The surface that the binder covers on the target, mRNA interferase RelE/StbE from Bacillaceae, is mostly helical. One helix offers L11, Y14, R17 and F18; another runs from K41 to M52, with L44, A45, L46 and V48 as greasy ground and K41, Q42 and K49 as polar points. A loop, P78 to M81, lies alongside. The binder is a nanobody, and its long third loop (CDR3) makes nearly all the starting contacts. I99, L101 and L111 cover the apolar patch around A45, P100 meets Y14, D104 pairs with K41, D106 hydrogen-bonds to Q42, and D108 reaches S80. V113 and F114 extend the contact to M52, and V2, in the framework, touches F18.

Structures and outcomes alike are computed by a structure prediction model, and no experiment has tested them. Numbering is sequential along each chain, not an antibody scheme.

Target sequence: MKDIQKEIEKLNEYLLRFHTQVFFSRNSLQDFKSYSKGQRKQILALIVKQAMKGAMLKPKGNGNQLHPPLHQFAKIKPKSMSLRVIYRLVEKDEIVEMQIIAIGPRDRNEVYEMAKSRIHLFFEEIQQRGT

Starting binder sequence: EVQLVESGGGLVEAGGSLRLSCVASGLTVGGATMAWFRQVPGQEREFVSHISRSGGRTYYADSVKGRFTISRDNAKNAMYLQMNELKPDDTAVYYCAAIPLDLDRDTDEDLYVFWGQGTQVTVSS

### G31N

The first design makes the replacement G31N in CDR1, the binder's first loop. It is predicted to be tolerated, scoring about level with the starting design, which remains the current lead. G31 has no steady contact with the target, and neither does N31. A polar side chain that meets nothing probably has little to add.

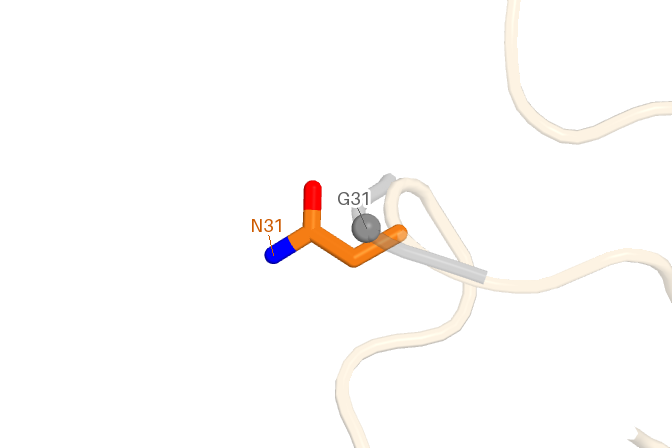
Close-up of G31N, with the old side chain in gray and the new one in orange; no target residue (blue) is close enough to be drawn. In every panel, a dashed line is a polar contact in that particular model; only those that persist from model to model count as bonds in the text.

### D102N + D104R

Two CDR3 replacements come together here, D102N and D104R. The pair is disfavored by the calculation, and the current lead stays. In the lead, D104 forms a salt bridge with the target's K41, while D102 only grazes that lysine. The model places neither new side chain reliably. R104 would bring positive charge towards a positive lysine, a likely reason for the loss, though the share of D102N is unknown.

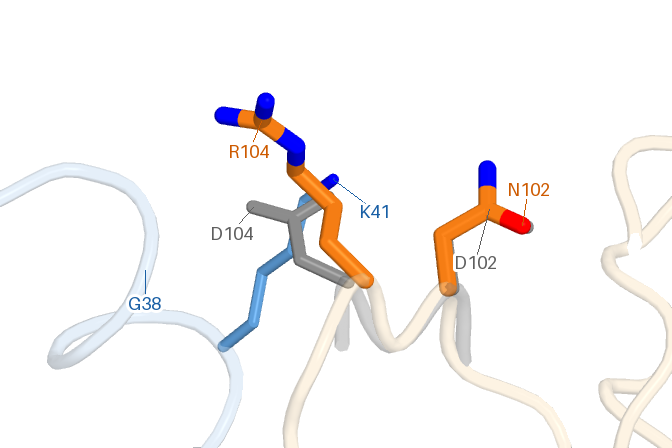
Close-up of D102N + D104R, laid onto the earlier design's pose, near the target's G38 and K41.

### D110E

D110E lengthens an acidic side chain near the end of CDR3. This design is a better predicted binder and becomes the current lead, so E110 is carried forward. D110 touches the target only through its backbone, which hydrogen-bonds to K49. E110 keeps that bond, and its side chain adds hydrogen bonds to S80 and to the backbone of K79 and S80, along with contact with L46 and P78. As the only replacement, it can take the credit: the extra length probably lets the acid reach the loop.

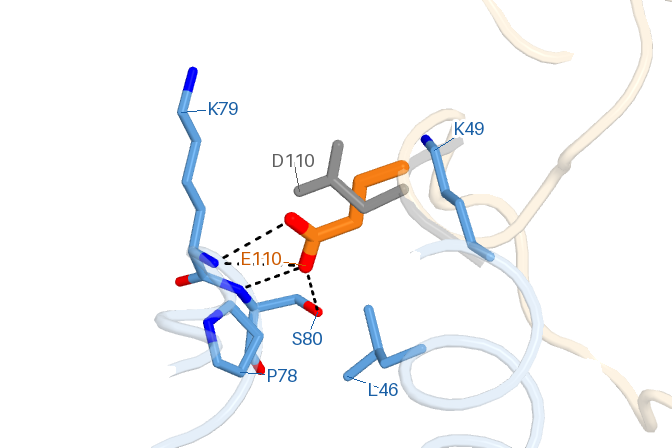
Close-up of D110E beside the target's L46, K49, P78, K79 and S80.

### D106E + Y112L

With E110 in place, the next design combines D106E and Y112L. It is a much poorer predicted binder, and the lead does not change. Before the change, D106 hydrogen-bonds to the target's Q42 and Y112 bonds to K49 through its backbone. Afterwards, neither position has a dependable placement. D106E keeps the charge but adds length, while Y112L removes an aromatic ring; either may upset the loop, and the pair cannot say which.

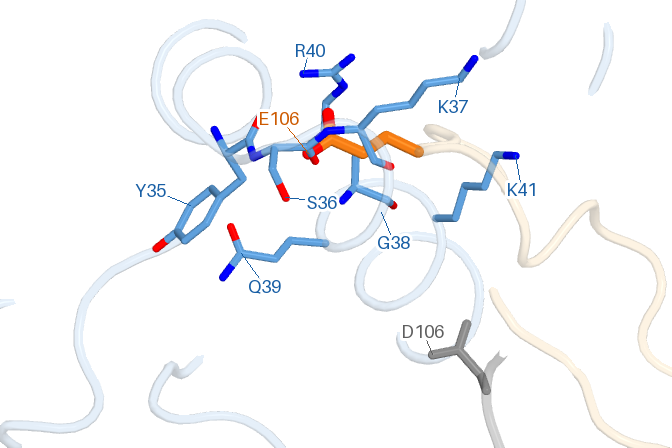
Close-up of D106E, laid onto the earlier design's pose, near the target's Y35 to K41.

### I99P + E110Q

This design joins I99P, at the start of the loop's apolar stretch, to E110Q, which removes the charge from the newly gained glutamate. By the score it is far inferior to the current lead, which stands. I99 rests on A45, and E110 holds the 78–80 loop; the model gives no trustworthy position for either successor. Proline stiffens a backbone and glutamine lacks glutamate's negative charge, so both changes are plausible causes.

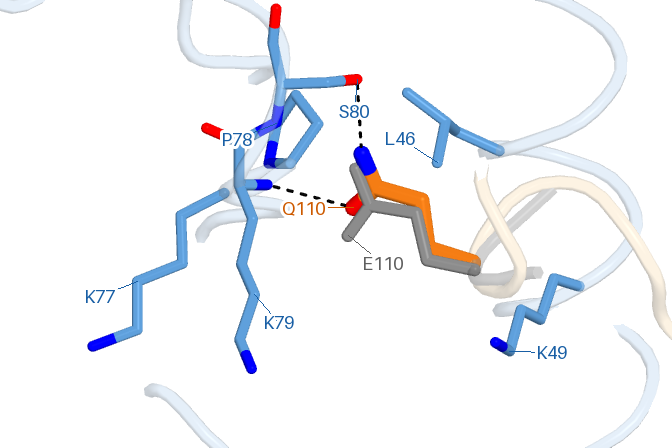
Close-up of E110Q beside the target's L46, K49, K77, P78, K79 and S80.

### L103Y + L111I

L103Y and L111I both alter leucines in CDR3. Together they are predicted to be very damaging, and the lead is kept. L111 sits against Q42, A45 and L46, whereas L103 makes only light contact with K41 and A45. Neither new side chain is placed with confidence. Tyrosine is much bulkier than leucine, while isoleucine is the same size but branches differently; the bulk may be the greater disturbance, but the result does not separate them.

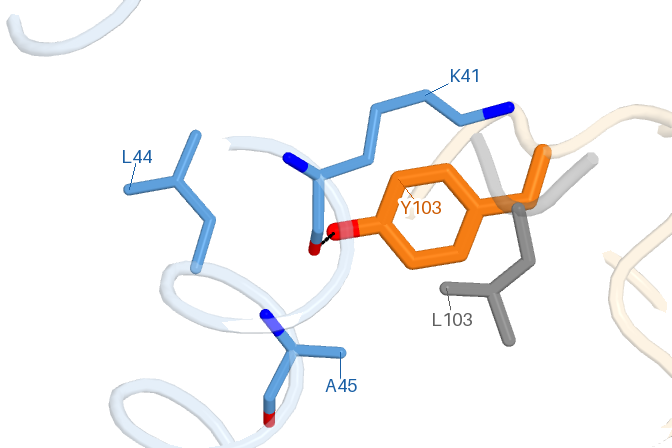
Close-up of L103Y near the target's K41, L44 and A45.

### L101N + D104E

Here L101N puts an amide in an apolar spot, and D104E lengthens the acid facing K41. The calculation strongly disfavors the combination, so nothing is carried forward. L101 lies among the target's L11, L44 and A45, and D104 still holds its salt bridge. Both contacts become uncertain in the variant. A polar side chain among apolar neighbors is a likely cost, especially as D104E preserves the charge, but the two effects remain entangled.

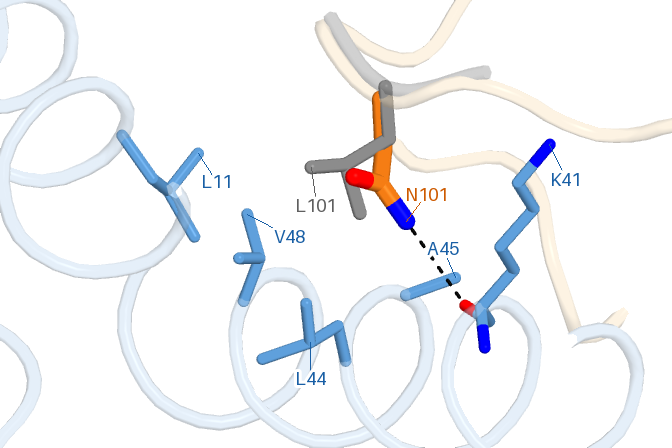
Close-up of L101N near the target's L11, K41, L44, A45 and V48.

### P100I + L111V

P100I and L111V swap apolar residues for other apolar residues. The design is a poorer predicted binder, and the current lead holds. P100 rests against Y14, and L111 covers Q42, A45 and L46; the new side chains have no settled positions. Polarity hardly changes, so shape is the likelier issue: P100I gives up proline's rigidity, and L111V shortens the side chain.

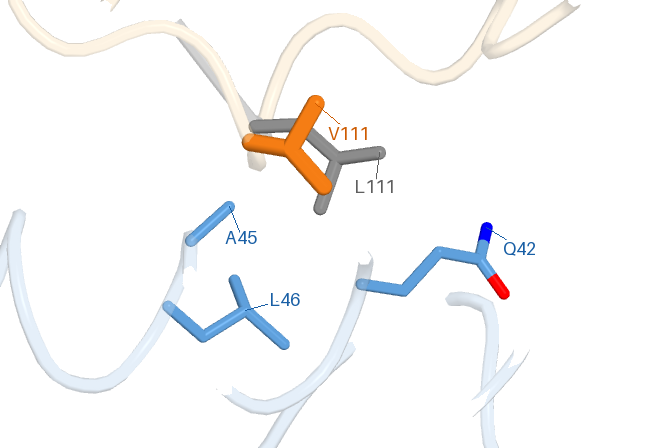
Close-up of L111V near the target's Q42, A45 and L46.

### L101A + L103V

Two leucines shrink at once in L101A and L103V. The result is far inferior by the score, leaving the lead as it is. L101 fills space beside L11, L44 and A45, while L103 sits at the edge near K41 and A45. The variant's contacts cannot be read reliably. Lost apolar bulk is a reasonable explanation, and alanine gives up the most.

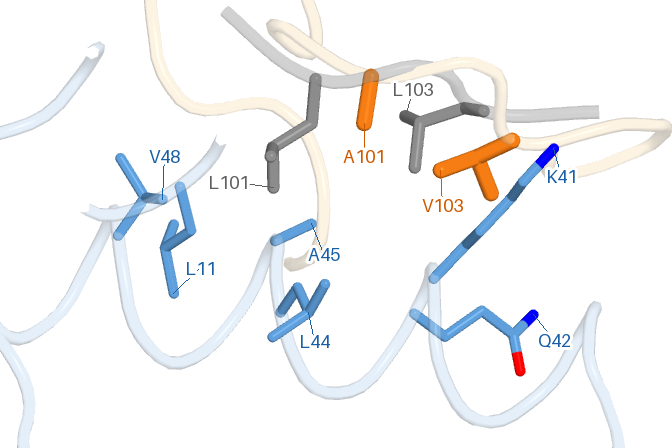
Close-up of L101A + L103V near the target's L11, K41, Q42, L44, A45 and V48.

### L103E + D104Q

L103E introduces an acid, and D104Q removes the one next to it. The pair is predicted to be severely harmful, and the lead is unchanged. D104's salt bridge with K41 is no longer seen with confidence, nor is any substitute from E103. Moving the negative charge by one position evidently does not preserve the interface in the model, perhaps because it also costs an apolar side chain.

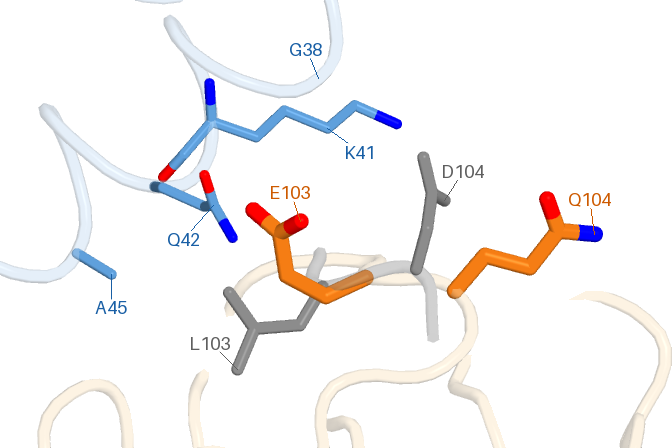
Close-up of L103E + D104Q near the target's G38, K41, Q42 and A45.

### L103E + L111P

L103E returns, now beside L111P. Again the design is a much poorer predicted binder, and the lead survives. L111 loses its clear contact with Q42, A45 and L46, and the light touch of L103 on K41 and A45 is also gone. Proline is shorter and more rigid than leucine, so L111P probably leaves the apolar patch less well covered; L103E may add to the harm.

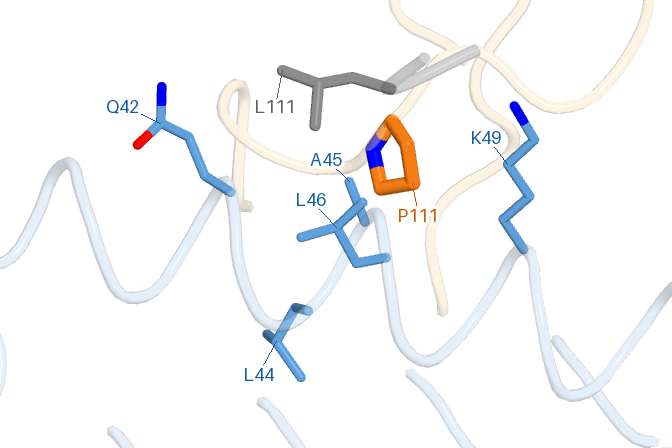
Close-up of L111P, laid onto the earlier design's pose, near the target's Q42, L44, A45, L46 and K49.

### G31Q + L103Y

This design pairs G31Q in CDR1 with L103Y in CDR3. It is predicted to be harmful, and the current lead remains. G31 has no steady partner on the target, while L103 lightly touches K41 and A45; neither new residue finds a reliable pose. Tyrosine's bulk at the edge of the patch is one possible cause, but G31Q cannot be excluded.

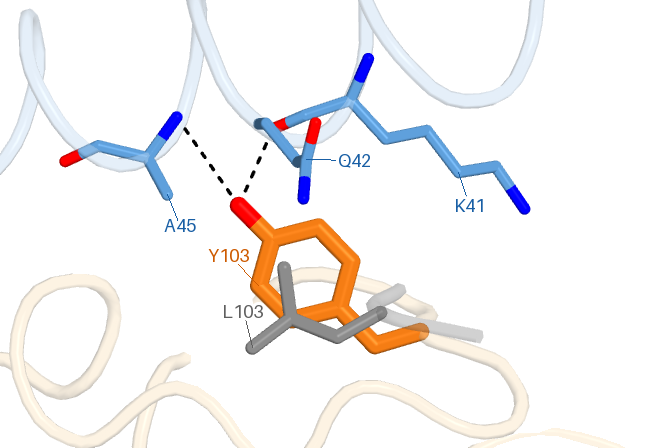
Close-up of L103Y near the target's K41, Q42 and A45.

### I99V + L101V

I99V and L101V each trim an apolar side chain by one carbon. Together they are favored by the calculation, and both enter the new current lead. V99 stays on A45, and V101 stays on L44 and A45 but leaves L11; elsewhere, V113 loses its contact with M52. The contacts therefore do not explain the gain. They show only that valine keeps the central apolar contacts, and the credit belongs to the pair.

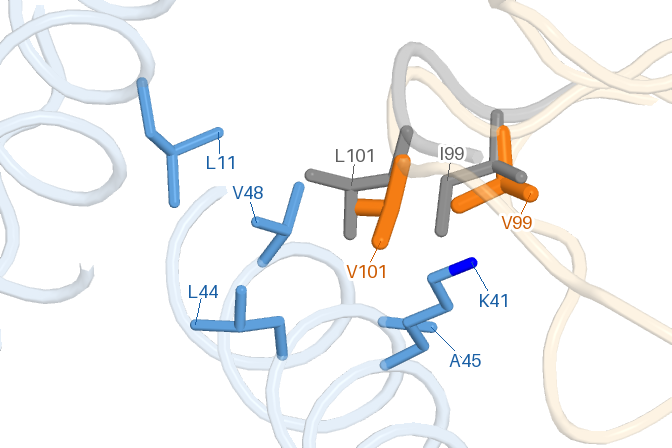
Close-up of I99V + L101V near the target's L11, K41, L44, A45 and V48.

### S52I + D108N

S52I, in the second loop (CDR2), is joined by D108N in CDR3. The design is superior by the score and becomes the current lead with both replacements. I52 has no steady target contact, as S52 had none, and N108 keeps the hydrogen bond to S80. Around K41 more changes: D104 loses its salt bridge, but the binder's R57 no longer sits close to this like-charged lysine. Relief from that repulsion may offset the lost pairing, though neither replacement can be credited alone.

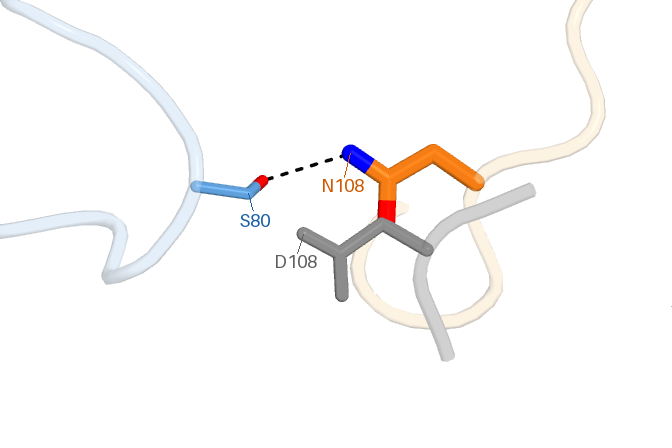
Close-up of D108N beside the target's S80.

### L27V

L27V trims a leucine in CDR1. It is predicted to be harmless, with a score about equal to the lead's, and it is not carried forward. L27 lightly touches the target's Y14, and V27 makes a firmer contact there. One better apolar contact at the rim seems too small to matter.

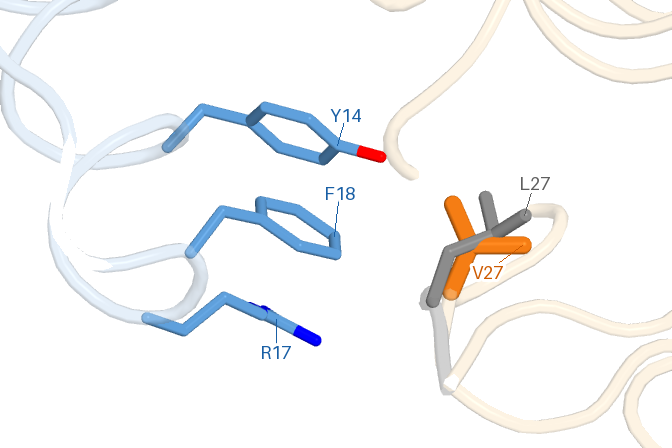
Close-up of L27V near the target's Y14, R17 and F18.

### T28I

Next door in CDR1, T28I exchanges a small polar side chain for a larger apolar one. The calculation again finds no real difference, and the lead stays. T28 brushes R17, and I28 lies more fully against it. Isoleucine offers no charge or hydrogen bond to the arginine, which may be why the added contact brings no gain.

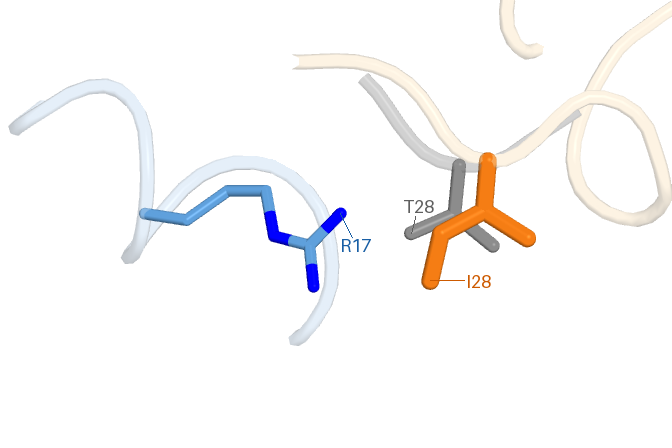
Close-up of T28I near the target's R17.

### The best design and what this target wants

The best design carries S52I, I99V, L101V, D108N and D110E, and is a far better predicted binder than the starting design. The model is moderately confident of its interface.

Final binder sequence: EVQLVESGGGLVEAGGSLRLSCVASGLTVGGATMAWFRQVPGQEREFVSHIIRSGGRTYYADSVKGRFTISRDNAKNAMYLQMNELKPDDTAVYYCAAVPVDLDRDTNEELYVFWGQGTQVTVSS

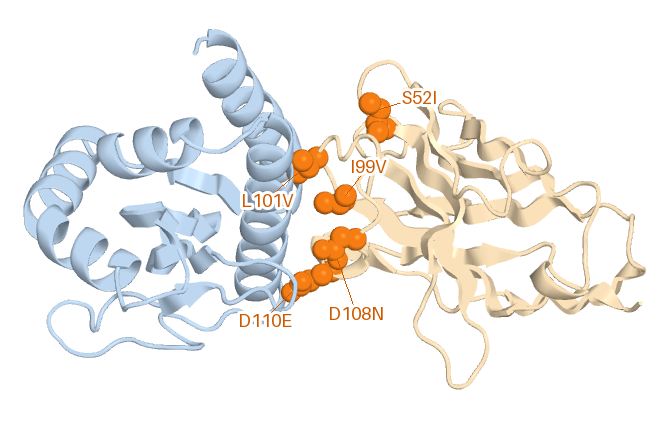
The whole final complex, with the target in pale blue, the binder in pale orange and the side chains that differ from the start as orange spheres.

The predictions favor a CDR3 that lays apolar side chains on the helix around L44, A45 and L46. At 99 and 101, valine suits the model; asparagine or alanine at 101 and proline at 99 appear only in poorer designs, always with a second replacement. Leucine at 111 is best kept, since isoleucine, valine and proline all occur in losing pairs. The same caution covers P100, and L103, where tyrosine, valine and glutamate never appear in a gain.

The clearest single lesson is glutamate at 110, long enough to hold the loop at K79 and S80. Nearby, asparagine at 108 keeps the bond to S80, and aspartate at 106 keeps the one to Q42. Near K41, positive charge looks unwise. An acid at 104 is a sensible default, but its salt bridge is not essential, because the best design lacks it. The CDR1 positions 27, 28 and 31 offer little when changed alone.